# Tuning a minibinder for membrane steroid-binding protein 1

The target is membrane steroid-binding protein 1 from Triticum urartu.

Target sequence: MGKLGELSEEELRQYDGSDRTKPLLMAIKGQIYDITRSRTYYGPGGPYAIFAGKDASRALAKMSFEPQDLTSDVSGLGPFELDALIDWEYKFVSRYNMVGTVKEDDSDERRRHKHIPMRPPRAVEAGHLCRSR

Starting binder: DPRERVRRRLAEAKERILRARRSPEFTREEVASIAAFELRAALAFAREVFGGSSPEEVREEIRRVSRAFEKILQELFP

Modelled complex:
């Protein structure tokens, strides 16, 4: 049950615990964690099942249960929210094995000029802003 | 109605904690972790919902949420 390589968001959704033959996975900042040991938290019927099979970066930063926040897009978030995300990332690194990464959804993006959930607020990746804020 | 939205979020948090406590698979530590996350989430939600209010109103709502959560924890973990 080692490295899974890169998964698309659609592929990641298959690992939400509904198929008991598959591990339970969750992504934070594009990194995929194997959270199977915590199925009681994140698996079907669990209190945090909404996060399973998703990139939860925005949701964890905002401490949100809203479906629209189940995305890697952290644009517009302030320093306190980004600090919270960094805290979650460290907790996950300490508790779970990192088993893959989420592909950026780049297919056909060049044909769309509207409202593209493009990633990377580089401010988030500069994570060192977590001090004193 | 912002207070009703916050009250609903707290009721949902209580139900999730209760489900965890009733589960034979959750350890005491796991239930405590769920409760801690729920408090932080409720406080963040209250700050968002009252974001247009005066700083004093926000602080009072935060205190109200914290007190309500303490009662939830006392009820669920006597």
């Amino acid at each position: 049950m080692g490295k899974l390589g890169e998964l698309s968001e659609e592929e990641l959704r298959q690992y939400d615990g509904s198929d008991r033959t598959k591990p339970l996975l969750m992504a934070i900042k594009g990194q995929i964690y194997d959270i199977t040991r915590s199925r009681t938290y994140y698996g079907p019927g669990g209190p945090y099942a909404i996060f399973a099979g998703k990139d939860a970066s925005r949701a964890l930063a905002k401490m949100s249960f809203e479906p629209q926040d189940l995305t890697s897009d952290v644009s517009g978030l302030g320093p306190f929210e980004l600090d919270a995300l960094i805290d979650w990332e460290y907790k996950f690194v300490s508790r779970y094995n990192m088993v893959g990464t989420v592909k950026e959804d780049d297919s056909d993006e060049r044909r769309r000029h509207k409202h593209i959930p493009m990633r990377p607020p580089r401010a988030v990746e500069a994570g060192h802003l977590c001090r004193s804020r | 109605d912002p207070r009703e939205r916050v009250r609903r979020r707290l009721a949902e948090a209580k139900e999730r904690i209760l489900r965890a406590r009733r589960s034979p698979e959750f350890t005491r530590e796991e239930v405590a972790s769920i409760a801690a996350f729920e408090l932080r989430a409720a406080l963040a939600f209250a700050r968002e919902v009252f974001g247009g209010s005066s700083p004093e109103e926000v602080r009072e709502e935060i205190r109200r949420v914290s007190r309500a959560f303490e009662k939830i924890l006392q009820e669920l973990f006597p």

All structures and binding effects here come from computation, not measurement.

## Step 1: R19S, I34F and F37I

Q: Is a binder with R19S, I34F and F37I likely to gain or lose affinity?

A: Likely neither; predicted affinity holds. The replacements remove a charge from the binder's first helix and swap hydrophobic side chains on its second. Neither version can be placed reliably on the target, so contacts explain nothing. The starting design stays.

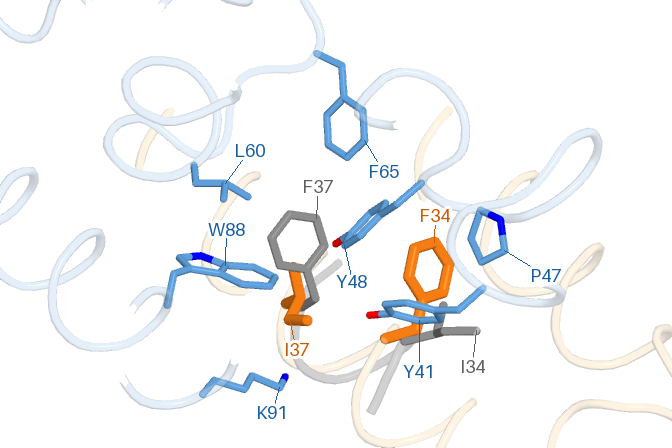
Binder replacements I34F and F37I (old side chains gray, new orange), with target residues including Y41, P47, F65 and W88 in blue. Only one of the repeated predictions is pictured each time, with dashes for its possible hydrogen bonds; the text goes by what most predictions agree on, which may be fewer bonds.

## Step 2: E29R

Q: What does E29R do to affinity?

A: No discernible effect is predicted. After this charge reversal on the second helix, the binder's placement remains uncertain. We keep E29.

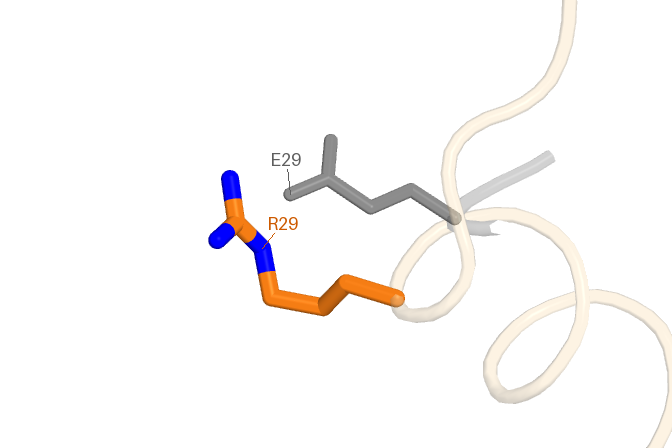
The binder's E29R, with no target residue near enough to draw.

## Step 3: E38N

Q: Does E38N strengthen the binder's hold?

A: Yes, predicted binding is far stronger. The binder now has a well-defined position, with N38 on its second helix resting against the target's F65. Burying a charge beside a hydrophobic ring is costly, which may be why neutral asparagine suits this spot better than glutamate. This becomes the best design so far.

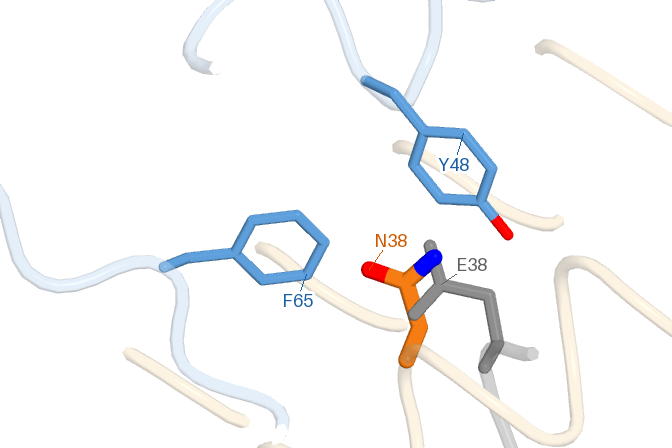
The binder's E38N beside target residues Y48 and F65.

## Step 4: E25Y, N38D and A44L

Q: Does binding drop with E25Y, N38D and A44L?

A: Yes, it is predicted to drop. The binder's D38 restores a negative charge and only grazes the target's F65, a plausible cause, though not an isolated one. Binder loop residue 25 still meets target T40. The binder's L44 and A41 settle against target M63, while its F37 loses target F51. We keep none of these replacements.

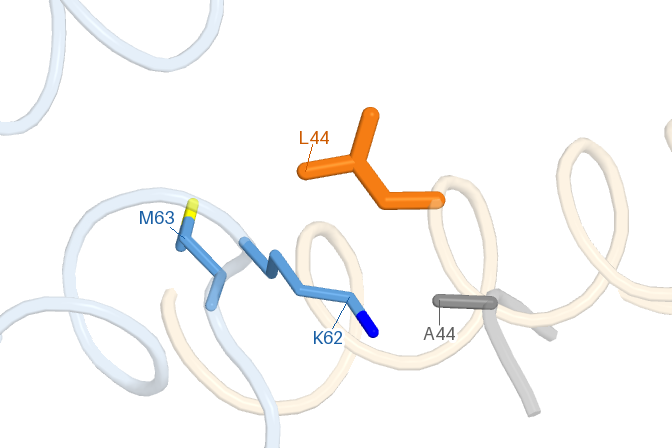
The binder's A44L with target residues K62 and M63.

## Step 5: F26V

Q: Is F26V likely to raise or lower affinity?

A: It is expected to lower it sharply. In the binder's loop, F26 lies against the target's T40, Y41 and P47. Valine keeps T40 and Y41 but loses P47, suggesting that this patch needs the reach of the phenyl ring as well as its hydrophobicity. F26 stays.

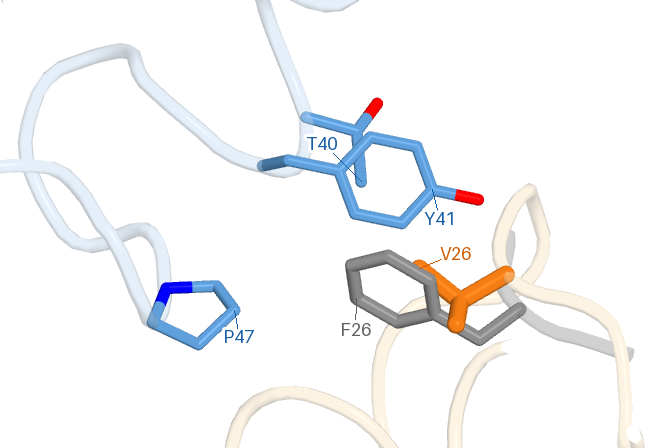
The binder's F26V with target residues T40, Y41 and P47.

## Step 6: R16M and N38Q

Q: How do R16M and N38Q affect affinity?

A: Predicted affinity decreases greatly. R16, on the binder's first helix, lies along the target's P47 and F65, whereas methionine meets only P47. The salt bridge from binder R9 to target E66 also disappears. The binder's Q38 still touches F65, though its extra length may fit poorly. Either replacement could be responsible, and both are dropped.

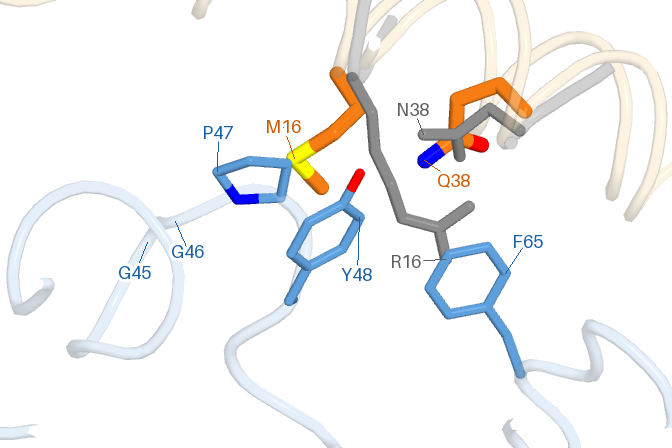
The binder's R16M and N38Q with target residues including P47, Y48 and F65.

## Step 7: R9K and R40K

Q: Do R9K and R40K tighten the binder's grip?

A: No, modelled binding stays roughly where it was. Lysine, also long and positive, seems to do the same jobs: the binder's K9 pairs with target E66, and its K40 rests on target M63. Elsewhere, binder E30 gains a salt bridge to target R131, and binder F37 loses target F51. The best design so far keeps its arginines.

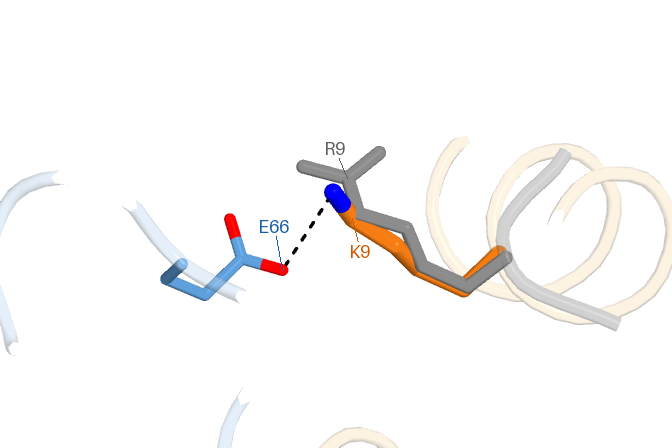
The binder's R9K beside the target's E66.

## Step 8: R9K and E30R

Q: Does binding fall with R9K and E30R?

A: Yes, predicted binding falls steeply. Beforehand, binder R9 pairs with target E66 and binder E30 lies against target Y41; the variant has no dependable placement. Since R9K is tolerated in step 7, suspicion falls on E30R, whose positive charge might repel the target's R131. Neither is kept.

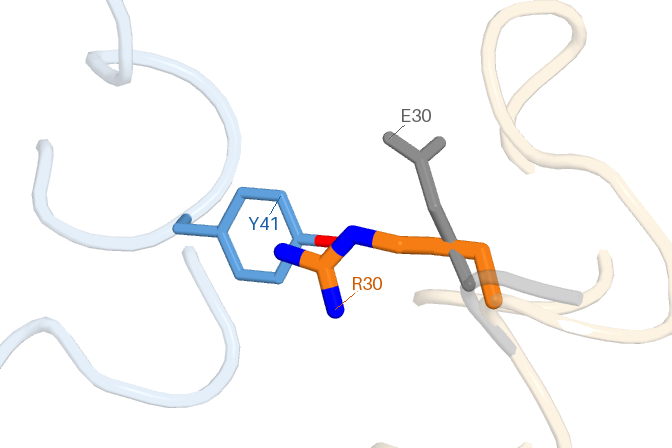
The binder's E30R, overlaid on the earlier design's pose, with the target's Y41.

## Step 9: I34V, A44I and F45H

Q: With I34V, A44I and F45H, is the binder likely to gain or lose affinity?

A: A large loss is predicted. Shortening the binder's I34 preserves contact with target P47 but gives up Y41. The binder's F45 leans on target E66, while histidine finds no lasting partner. Binder residues I44 and A41 now sit against target M63, apparently without making up the difference. The effects cannot be separated, and all three replacements are discarded.

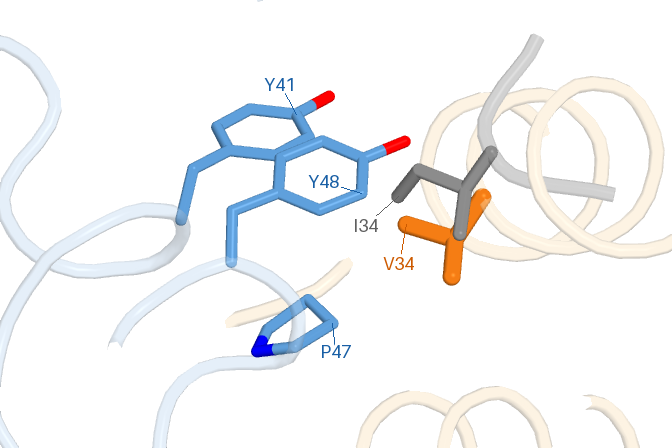
The binder's I34V with target residues Y41, P47 and Y48.

## Step 10: R9N, R16A and S33N

Q: What is the effect of R9N, R16A and S33N?

A: Computed affinity decreases sharply, and the binder's position becomes uncertain. Its S33 only brushes target Y48, so the likelier costs are losing R9, which pairs with target E66, and R16, which covers target P47 and F65. The short substitutes probably cannot reach those partners. Nothing carries forward.

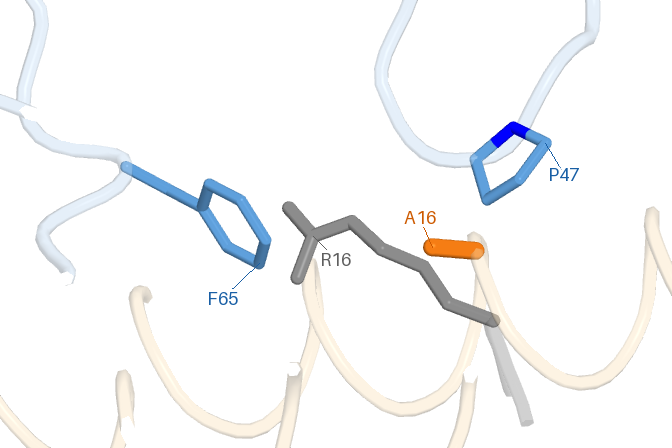
The binder's R16A with target residues P47 and F65.

## Step 11: R16V and F37V

Q: Do R16V and F37V strengthen binding?

A: No, predicted binding gets much weaker, with no reliable bound arrangement. The binder's F37 normally nestles among the target's Y48, F51, M63, F65 and W88. Valine probably underfills that hydrophobic pocket, although removing binder R16 from target P47 and F65 could also matter. Both original residues stay.

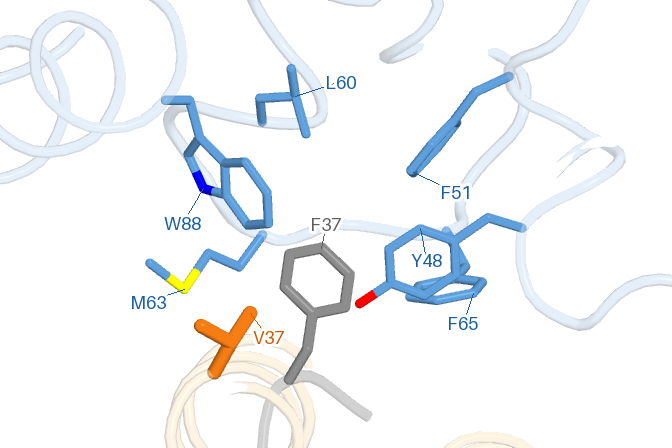
The binder's F37V with target residues including Y48, M63, F65 and W88.

## Step 12: E25D and A41S

Q: Does binding drop with E25D and A41S?

A: No, it is predicted to climb. The binder's A41 touches target F65; serine keeps that contact, adds target M63 and hydrogen-bonds to M63's backbone. A small hydroxyl seems well suited to this close approach to a target loop. Binder residue 25 stays against target T40, and its backbone gains a hydrogen bond to target R131. Either replacement may help, and both join E38N in the best design so far.

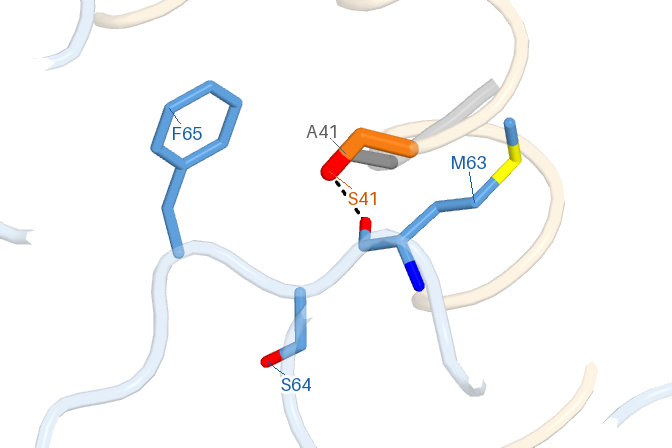
The binder's A41S with target residues M63, S64 and F65.

## Step 13: S33E

Q: Is the S33E variant likely to gain or lose affinity?

A: Probably neither, according to the prediction. Serine and glutamate both rest against the target's H128 from the binder's second helix, and the added charge finds no salt bridge. The best design so far is unchanged.

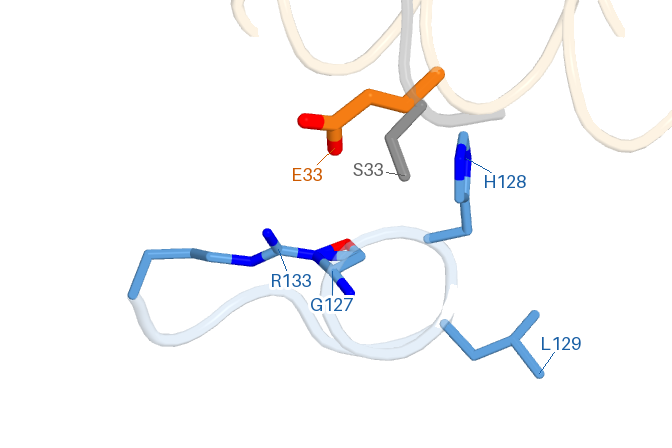
The binder's S33E with target residues G127, H128, L129 and R133.

## Step 14: F26Y, N38Q and F45L

Q: How does affinity respond to F26Y, N38Q and F45L?

A: Modelled affinity decreases greatly. The binder's Y26 gains a hydrogen bond to the backbone of target T40 but loses P47, and its I34 comes away from target Y41. Binder residues Q38 and L45 retain target F65 and E66, respectively. The added hydroxyl may shift the ring and spoil nearby packing, but the other replacements could contribute. None is kept.

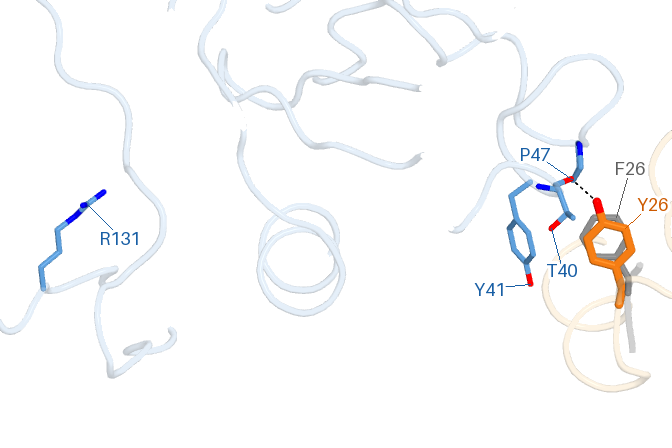
The binder's F26Y with target residues T40, Y41, P47 and R131.

## Step 15: R16T, F26L and S41R

Q: Do R16T, F26L and S41R give a firmer hold?

A: No, the predicted hold is far weaker, and the binder cannot be placed with confidence. Its R16 and F26, which both touch target P47, get smaller, while bulky arginine replaces the serine bonded to the backbone of target M63. Any of these could disrupt the fit, and all are dropped.

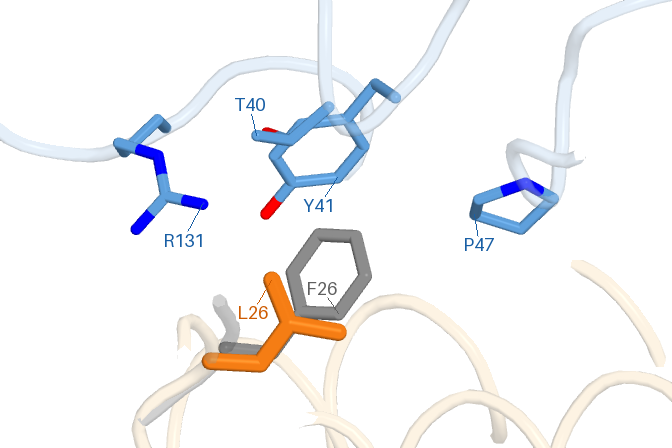
The binder's F26L, overlaid on the earlier design's pose, with target residues T40, Y41, P47 and R131.

## Step 16: L10V, S33E and R40K

Q: Does binding decline with L10V, S33E and R40K?

A: No, predicted binding climbs, though the contacts do not show why. Position 10, on the binder's first helix, has no persistent target contact either way. Binder residue 33 trades packing against target H128 for glancing contacts with Y41, G127 and H128, while binder residue 40 stays on target M63. S33E alone changes little in step 13, so the gain may come from the others or the combination. All three enter the best design so far.

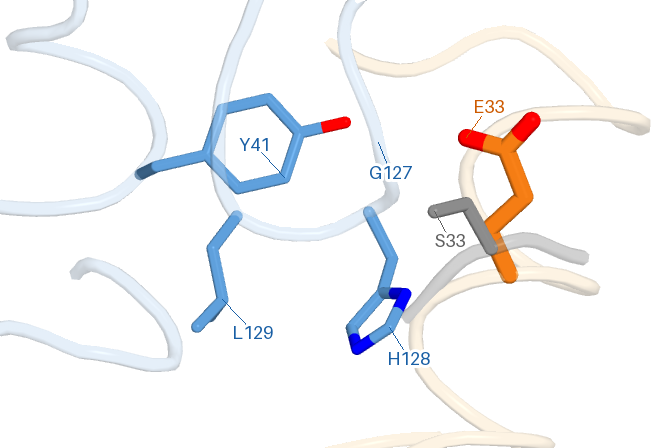
The binder's S33E with target residues Y41, G127, H128 and L129.

## Step 17: G51A

Q: Is G51A likely to raise or lower affinity?

A: Neither; affinity is expected to hold. This binder loop position makes no sustained target contact as glycine or alanine, which may explain why a methyl group matters so little. G51 stays.

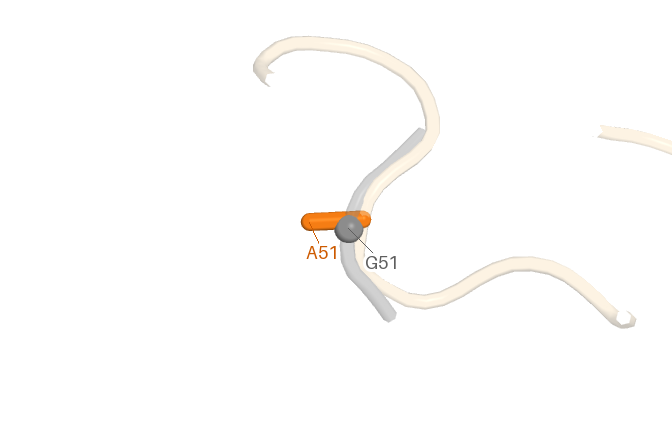
The binder's G51A, with no target residue near enough to draw.

## The final design: L10V, E25D, S33E, E38N, R40K and A41S

The overall best design comes from step 16. It has a confidently modelled interface and is predicted to bind far better than the starting design.

Final sequence: DPRERVRRRVAEAKERILRARRSPDFTREEVAEIAAFNLKSALAFAREVFGGSSPEEVREEIRRVSRAFEKILQELFP

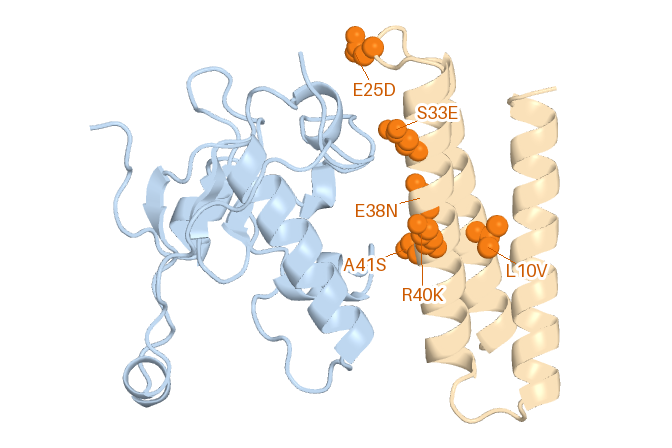
The whole final complex, with the target pale blue, the binder pale orange and side chains that differ from the start as orange spheres.

## What this target wants from a binder

The predictions favor a hydrophobic center. The binder's F26 and I34 cover the target's Y41 and P47, while its F37 sits among target residues Y48, M63, F65, W88, H128 and L129. The case for phenylalanine is clearest at binder position 26, since 34 and 37 change only alongside other positions.

Beside the target's F65, they favor compact, neutral, polar binder residues: asparagine at 38, the only replacement to bring a large predicted gain alone, and probably serine at 41, which bonds to the backbone of target M63. The binder's long R16 spans target P47 and F65, and its K40 and F45 rest on target M63 and E66, respectively. Complementary charges complete the interface, with binder R9, E30 and E48 pairing with target E66, R131 and K62, in that order.

The predictions argue against shrinking the binder's F26 or putting a negative charge at 38. More tentatively, because these changes come in groups, they also disfavor shortening R16, I34 or F37, and placing tyrosine at 26, glutamine at 38, or arginine at 30 or 41.